# Editing a nanobody against KhpA

The target is the bacterial RNA-binding protein KhpA: MEPLLTYLAKALVDQPDQVTLRISEADGGRLYELKVAPEDVGKVIGRDGRTVNALRTLINAAAQKQGQKVRLEILDDRRAPGSPPAPPAPDAAR

The starting nanobody, numbered sequentially along its chain, is: QVQLQESGGGLVQPGGSLRLSCAASGYLSRFAVENWVRQAPGEGREWVSGIDVSDGSTYYADSVKGRFTIARDNVKNTLYLLMDSLKSDDTAVYYCARRGRYYGPGGRKVYWGQGTQVTVSS

Here is the predicted structure of the unmutated complex.
């Protein structure tokens, strides 16, 4: 998993030497935390998250062969464009 | 996952002061933008103050400028609201709303605490 995910992330970005992957055990499975250069975050996420969700699909399919539960999270420190902070609408209670 | 808990509310007289805290727990409890929001009885939610974690920029609603101070403690991962010169109009349930630093399957997530009551009465 780690070598495959690292290879794909480096292929997507302009600064592959700033790609780092942190692995931890959480929630009964593995957590992959991907950090890229700030200017490359959009390249990994893609429009409407399409690129990162494709990565999740591949990683989950590969993990399922081994009975493993995996999560992929992207560090995204980018500011939301155009805020002043509007009052956030609360999510519906569950 | 991420859980937020507000504290520090209570009953105070007009002109009094309080400090609210918002503790975070759980894995992936890292944030990019952090806000205080209040809701008075019978009213909608009103944004009070915000802070951008990346550069420390602070923002305030006009109704609280000069009286409230937002701050965070990076080590404790705790958000604060220092409230001075409290008025009866400040009576509300105060919530922290903190935007997660990660882009998850549903995009960026905003987490909410359960709220802490602030009552300003003579």
């Amino acid at each position: 998993m780690e070598p495959l995910l690292t290879y794909l992330a480096k292929a997507l970005v302009d600064q592959p030497d700033q790609v780092t992957l942190r692995i931890s055990e959480a929630d009964g499975g593995r957590l992959y935390e991907l950090k890229v250069a700030p200017e490359d975050v959009g390249k990994v996420i893609g429009r409407d998250g399409r690129t990162v969700n494709a990565l999740r699909t591949l990683i989950n399919a590969a993990a399922q062969k081994q009975g493993q539960k995996v999560r992929l999270e992207i560090l995204d420190d980018r500011r939301a464009p155009g805020s002043p902070p509007a009052p956030p609408a609360p999510d519906a209670a569950r | 996952q991420v859980q937020l808990q507000e504290s520090g509310g209570g009953l105070v007289q007009p002109g009094g002061s309080l400090r609210l805290s918002c503790a975070a727990s759980g894995y992936l409890s890292r944030f990019a933008v952090e806000n205080w929001v209040r809701q008075a009885p019978g009213e909608g939610r009103e944004w009070v103050s915000g802070i951008d974690v990346s550069d420390g920029s602070t923002y305030y609603a006009d109704s609280v400028k000069g009286r409230f101070t937002i701050a965070r403690d990076n080590v404790k991962n705790t958000l604060y609201l220092l409230m001075d010169s409290l008025k009866s109009d400040d009576t509300a349930v105060y919530y922290c709303a903190r935007r997660g630093r990660y882009y998850g399957p549903g995009g960026r997530k905003v987490y909410w605490g359960q709220g802490t009551q602030v009552t300003v009465s003579s």

Every structure and outcome here is computed rather than measured, with each effect reflecting how a predictive model rates the interface.

1. Problem: What do L28M in CDR1 and R101N in CDR3 do to the starting design? Solution: The pair is predicted to be harmful, so the starting design remains the incumbent. Before the edits, L28 rests against the target's L31 and E73, while R101 touches target L75, pairs backbones with D76 and forms a salt bridge with D77. Asparagine lacks the charge for that bridge, a possible cause, but the model cannot place the variant reliably.

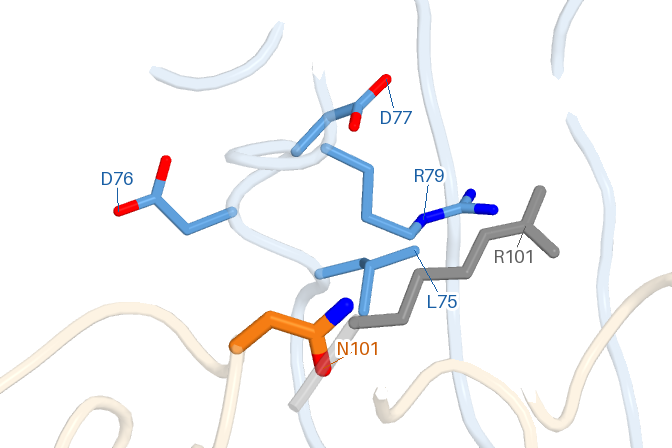
R101N is shown with the old side chain in gray, the new one in orange and target residues L75, D76, D77 and R79 in blue. The close-ups each come from a single predicted structure, whose polar contacts are dashed; the text counts only contacts that most of the models share.

2. Problem: How do D52W and S57W, both in CDR2, fare? Solution: The variant ranks far higher and becomes the incumbent. Position 52 trades a salt bridge with the target's R79 for packing along its D77, R78 and R79. Position 57, previously without a steady partner, also meets R79, and binder R99 gains a salt bridge with target D76. Broad aromatic rings plausibly suit this loop's long arginine side chains, though neither edit can be credited alone.

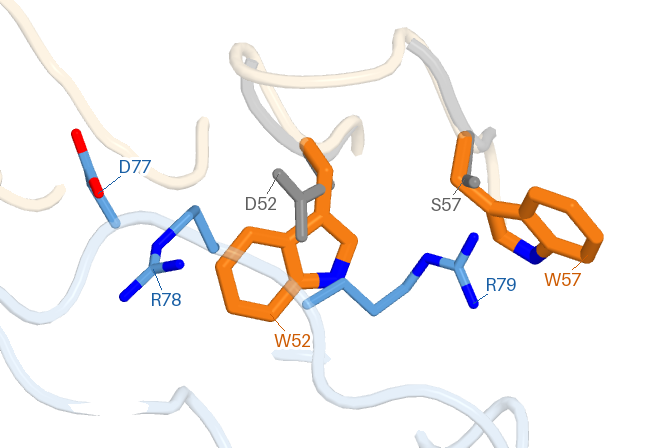
D52W and S57W appear beside target D77, R78 and R79, with the old binder laid onto the new pose.

3. Problem: With both tryptophans carried forward, what follows from R101E and Y103F in CDR3? Solution: The modelled interaction gets much weaker, with no dependable pose. Glutamate would put a negative charge beside the target's D77, where arginine offers a positive one. Y103 lies against target I45, G49 and V52, and phenylalanine keeps its ring, so the cost of losing the hydroxyl is unclear.

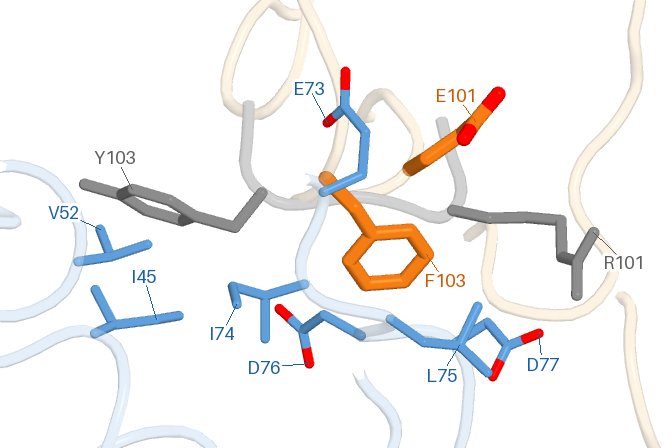
R101E and Y103F are laid onto the earlier pose, near target I45, V52, D76 and D77.

4. Problem: What about Y59V in CDR2 with P105I in CDR3? Solution: This design ranks far lower. Y59 spans the target's P85, A86 and P88, whereas valine reaches P84 and P85. Isoleucine loses the contact that P105 makes with target R56, and the pose shifts. The proline-rich tail may be better served by a broad ring.

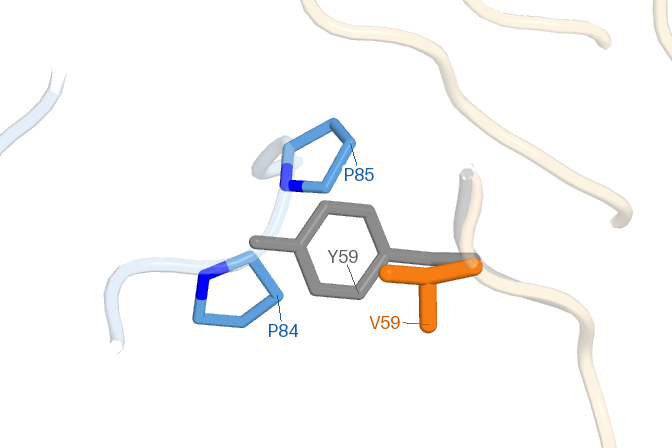
Y59V sits by target P84 and P85, with the old binder laid onto the new pose.

5. Problem: How does Y59F do alongside R101G? Solution: By the model, the variant is far less likely to bind, and its placement is uncertain. Phenylalanine preserves the ring that faces the target's tail. Glycine removes the side chain bridging to target D77 and may loosen the backbone pairing with D76, making it the likelier cause.

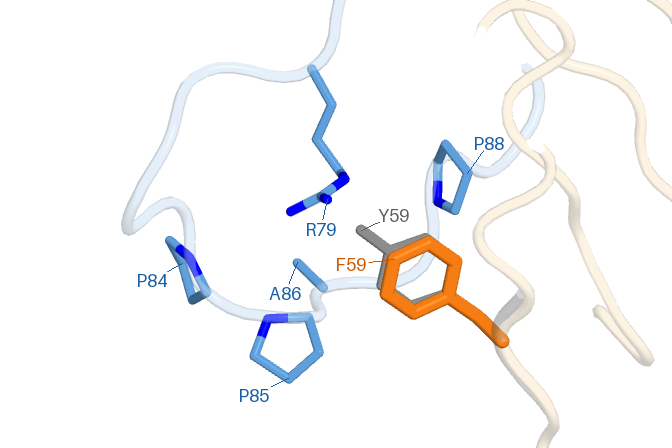
Y59F is overlaid on the earlier pose beside target R79, P85, A86 and P88.

6. Problem: What happens when CDR3 takes the neighbouring edits R101T and Y102I? Solution: They are predicted to be very harmful. In the incumbent, Y102 lies across the target's strand residues E33, E73 and L75 and hydrogen-bonds to E33. The variant has no trustworthy pose, but losing that ring together with R101's charge could undermine the loop's hold.

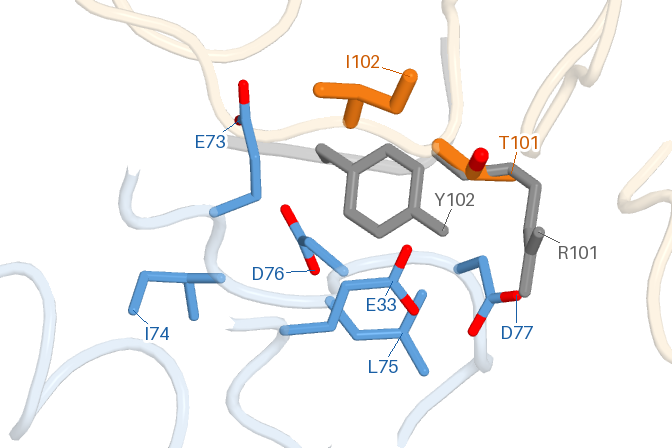
R101T and Y102I are laid onto the earlier pose near target E33, E73, L75 and D77.

7. Problem: Where do W57Q and Y102A leave the design? Solution: It ranks far below the incumbent. The edits remove one ring from the target's R79 and another from its strands. Lost packing is a reasonable explanation, although the model settles on no clear arrangement.

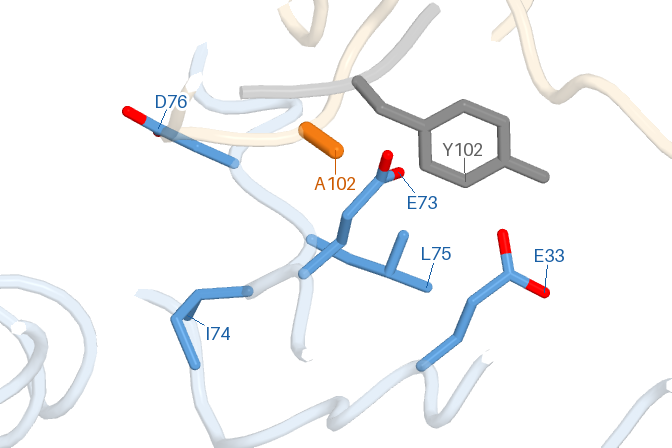
Y102A is shown with target E33, E73, I74, L75 and D76.

8. Problem: What is the effect of W52D with Y102E? Solution: Predicted binding becomes much weaker, and the pose is unresolved. Restoring aspartate at 52 removes the ring lying along target D77 to R79. Glutamate at 102 would face the target's E33 and E73, where repulsion seems likely.

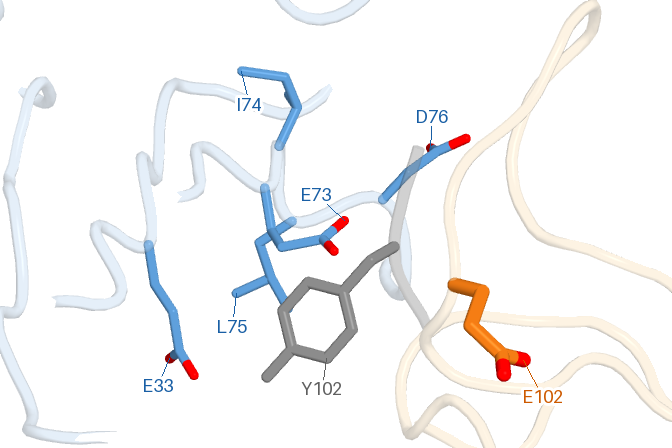
Y102E is superimposed on the earlier pose beside target E33, E73 and L75.

9. Problem: How does CDR3 respond to Y103W and V110T? Solution: The variant ranks far lower and cannot be placed with confidence. Y103 fits against the target's I45, G49 and V52 while its backbone bonds to I74 and R56, and tryptophan may be too bulky to preserve that fit. V110 only grazes target P90, but its edit could also contribute.

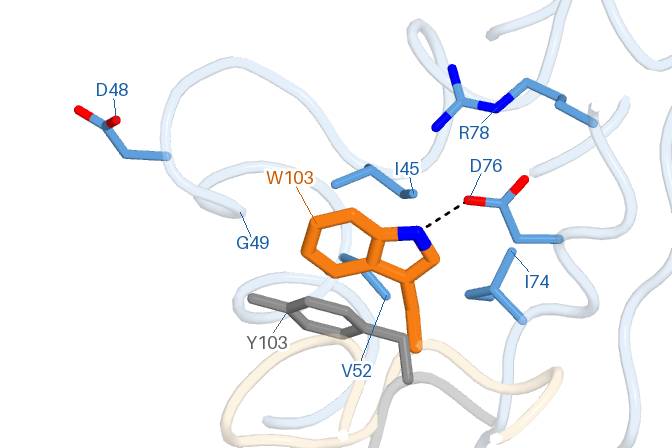
Y103W appears among target I45, G49, V52 and I74.

10. Problem: What comes of pairing W57S with R99Q in CDR3? Solution: The modelled interaction weakens sharply. Serine hardly reaches the target's R79. Glutamine gives up R99's salt bridge and hydrogen bond with target D76 and touches P87 instead. The pose shifts and binder W52 and S54 lose target R78, suggesting a looser hold on that whole loop.

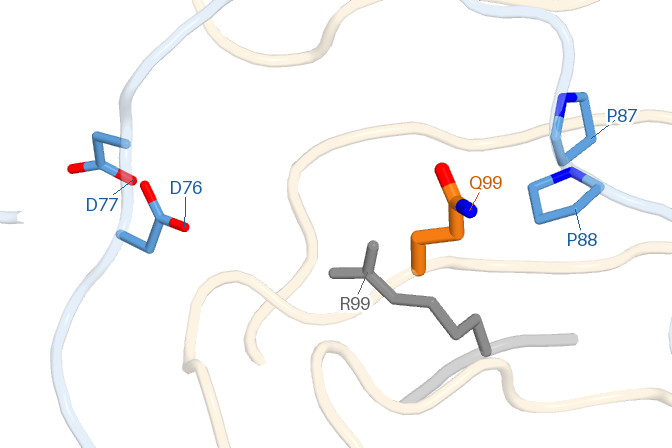
R99Q is drawn with target D76, D77, P87 and P88.

11. Problem: What do G104S and R108Y, both in CDR3, change? Solution: They are predicted to be helpful, and the variant becomes the incumbent. G104's backbone bond to the target's R56 gives way to a hydrogen bond from S104 to target E73. Y108 replaces a salt bridge to target D76 with a hydrogen bond and packing. Since binder R99 already pairs with D76, another positive charge may be dispensable, but either edit could supply the gain.

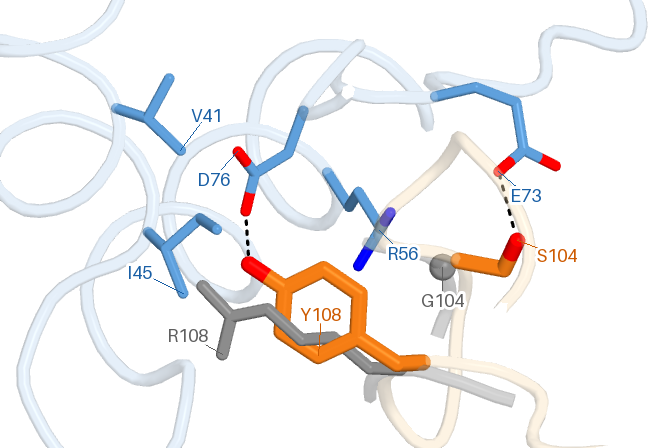
G104S and R108Y are shown with target V41, I45, R56, E73 and D76.

12. Problem: On this new incumbent, how do Y102F and Y108K perform? Solution: The design ranks far lower. F102 keeps its packing but loses the hydrogen bond to target E33, while K108 bonds to the backbone of target D76 and R78. The pose shifts and binder W52 loses target D77 and R78, which may account for the drop.

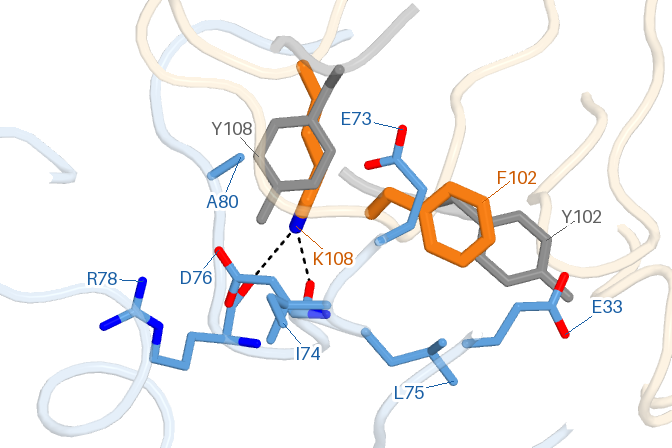
Y102F and Y108K appear near target E33, E73, D76 and R78.

13. Problem: What about A97E, at the base of CDR3, with Y108F? Solution: The model makes binding far less likely. Glutamate loses A97's contact with the target's P90, a nonpolar partner that probably disfavors a charge. Without a hydroxyl, F108 cannot hydrogen-bond to target D76 and only brushes it. The pose also moves.

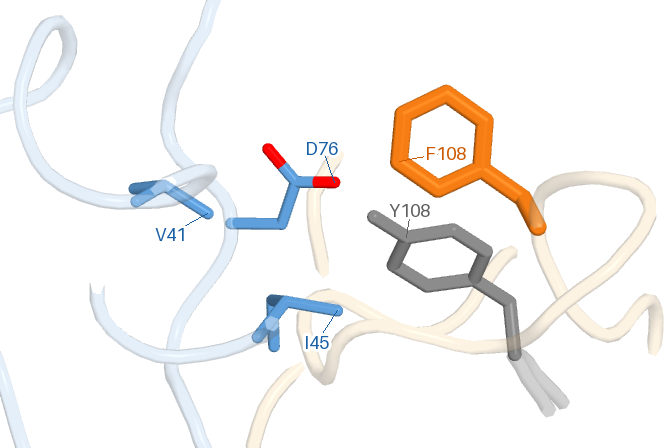
Y108F is drawn beside target V41, I45 and D76.

14. Problem: How do Y59K and Y103Q compare with the incumbent? Solution: Together they are predicted to be very harmful. Y59 covers the target's R79 and P85 to P87, while lysine retains only P85. Q103 keeps target I45 and the backbone pairing with I74, but loses G49, V52 and R56 in a shifted pose. Flexible polar chains seem to be poor substitutes for these rings.

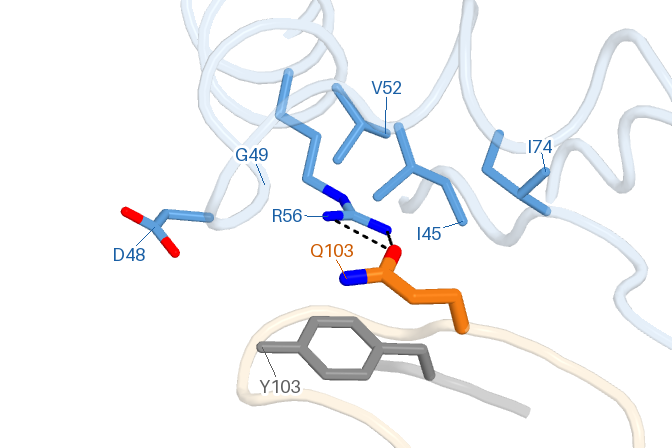
Y103Q is shown among target I45, G49, V52, R56 and I74.

15. Problem: What results from A97M and R99H? Solution: The variant ranks far lower, without a reliable structure. Methionine may crowd the spot where alanine meets target P90. Histidine, shorter than arginine and mostly neutral, is unlikely to maintain the salt bridge with target D76.

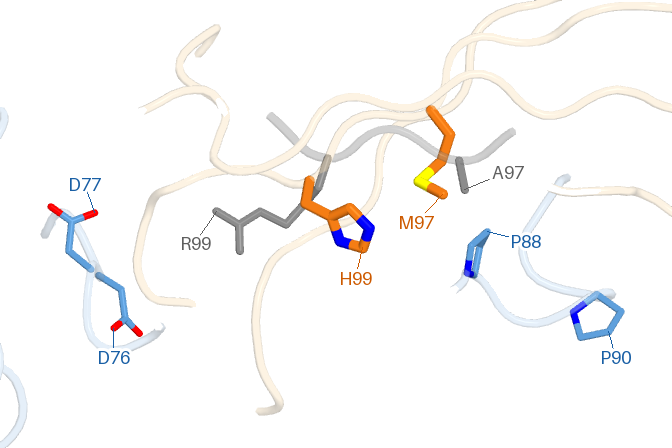
A97M and R99H appear with target D76, D77, P88 and P90.

16. Problem: What if W57S and S104G restore two starting residues? Solution: The modelled interaction gets much weaker. S57 has no steady contact with target R79, and G104 swaps the bond to target E73 for its former backbone bond to R56. This suggests that W57, S104 or both matter to the incumbent.

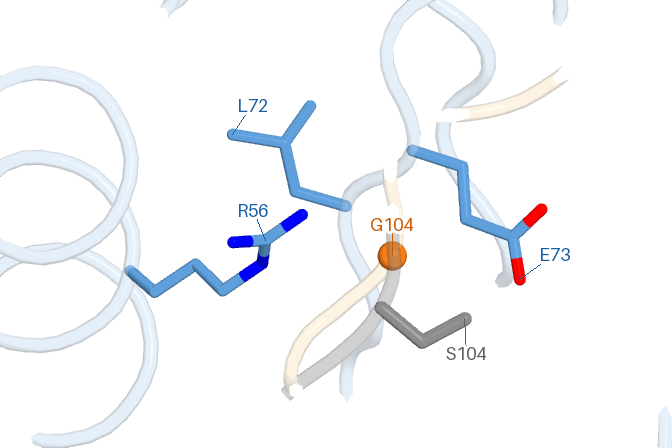
S104G is drawn with target R56, L72 and E73.

17. Problem: How does Y102F fare with P105A? Solution: The pair is predicted to be harmless, ranking about level, and the incumbent stays. F102 still lies on the target's E33, E73 and L75 without the hydrogen bond, and A105 touches target R56 more lightly than proline does. The hydroxyl at 102 therefore looks dispensable, which points toward Y108K as the trouble in trial 12.

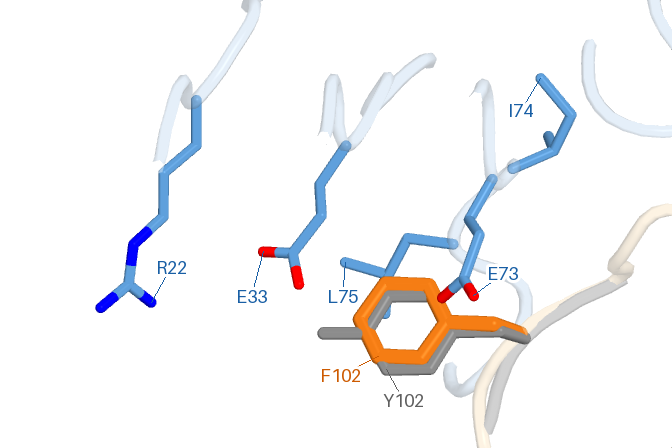
Y102F is shown beside target R22, E33, E73 and L75.

The best design comes from trial 11, carries D52W, S57W, G104S and R108Y, and ranks far above the start: QVQLQESGGGLVQPGGSLRLSCAASGYLSRFAVENWVRQAPGEGREWVSGIWVSDGWTYYADSVKGRFTIARDNVKNTLYLLMDSLKSDDTAVYYCARRGRYYSPGGYKVYWGQGTQVTVSS

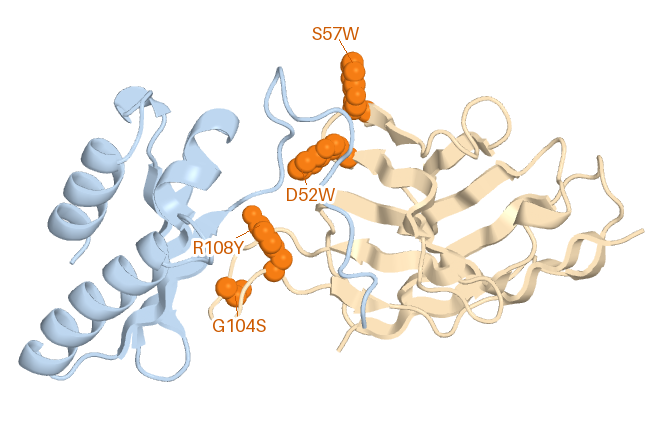
The final complex has the target in pale blue and the binder in pale orange, with side chains that differ from the start as orange spheres.

The predictions favor a binder that grips KhpA's D76 to R79 loop with both charge and rings: arginines at binder positions 99 and 101 for the aspartates, tryptophans at 52 and 57 for the arginines, and tyrosine at 108 for D76. They also favor an aromatic ring at 102 over the target's strands, tyrosine at 103 against its I45 and V52, and serine at 104 beside its E73. Along the proline-rich tail, the preferred binder keeps a ring at 59 and a small nonpolar residue at 97.

Because the edits all come in pairs, these individual preferences are inferences. The predictions argue against removing the positive charges at 99 and 101, placing acids at 101 or 102, adding bulk at 97 or 103, and trading the interface rings for small or flexible side chains.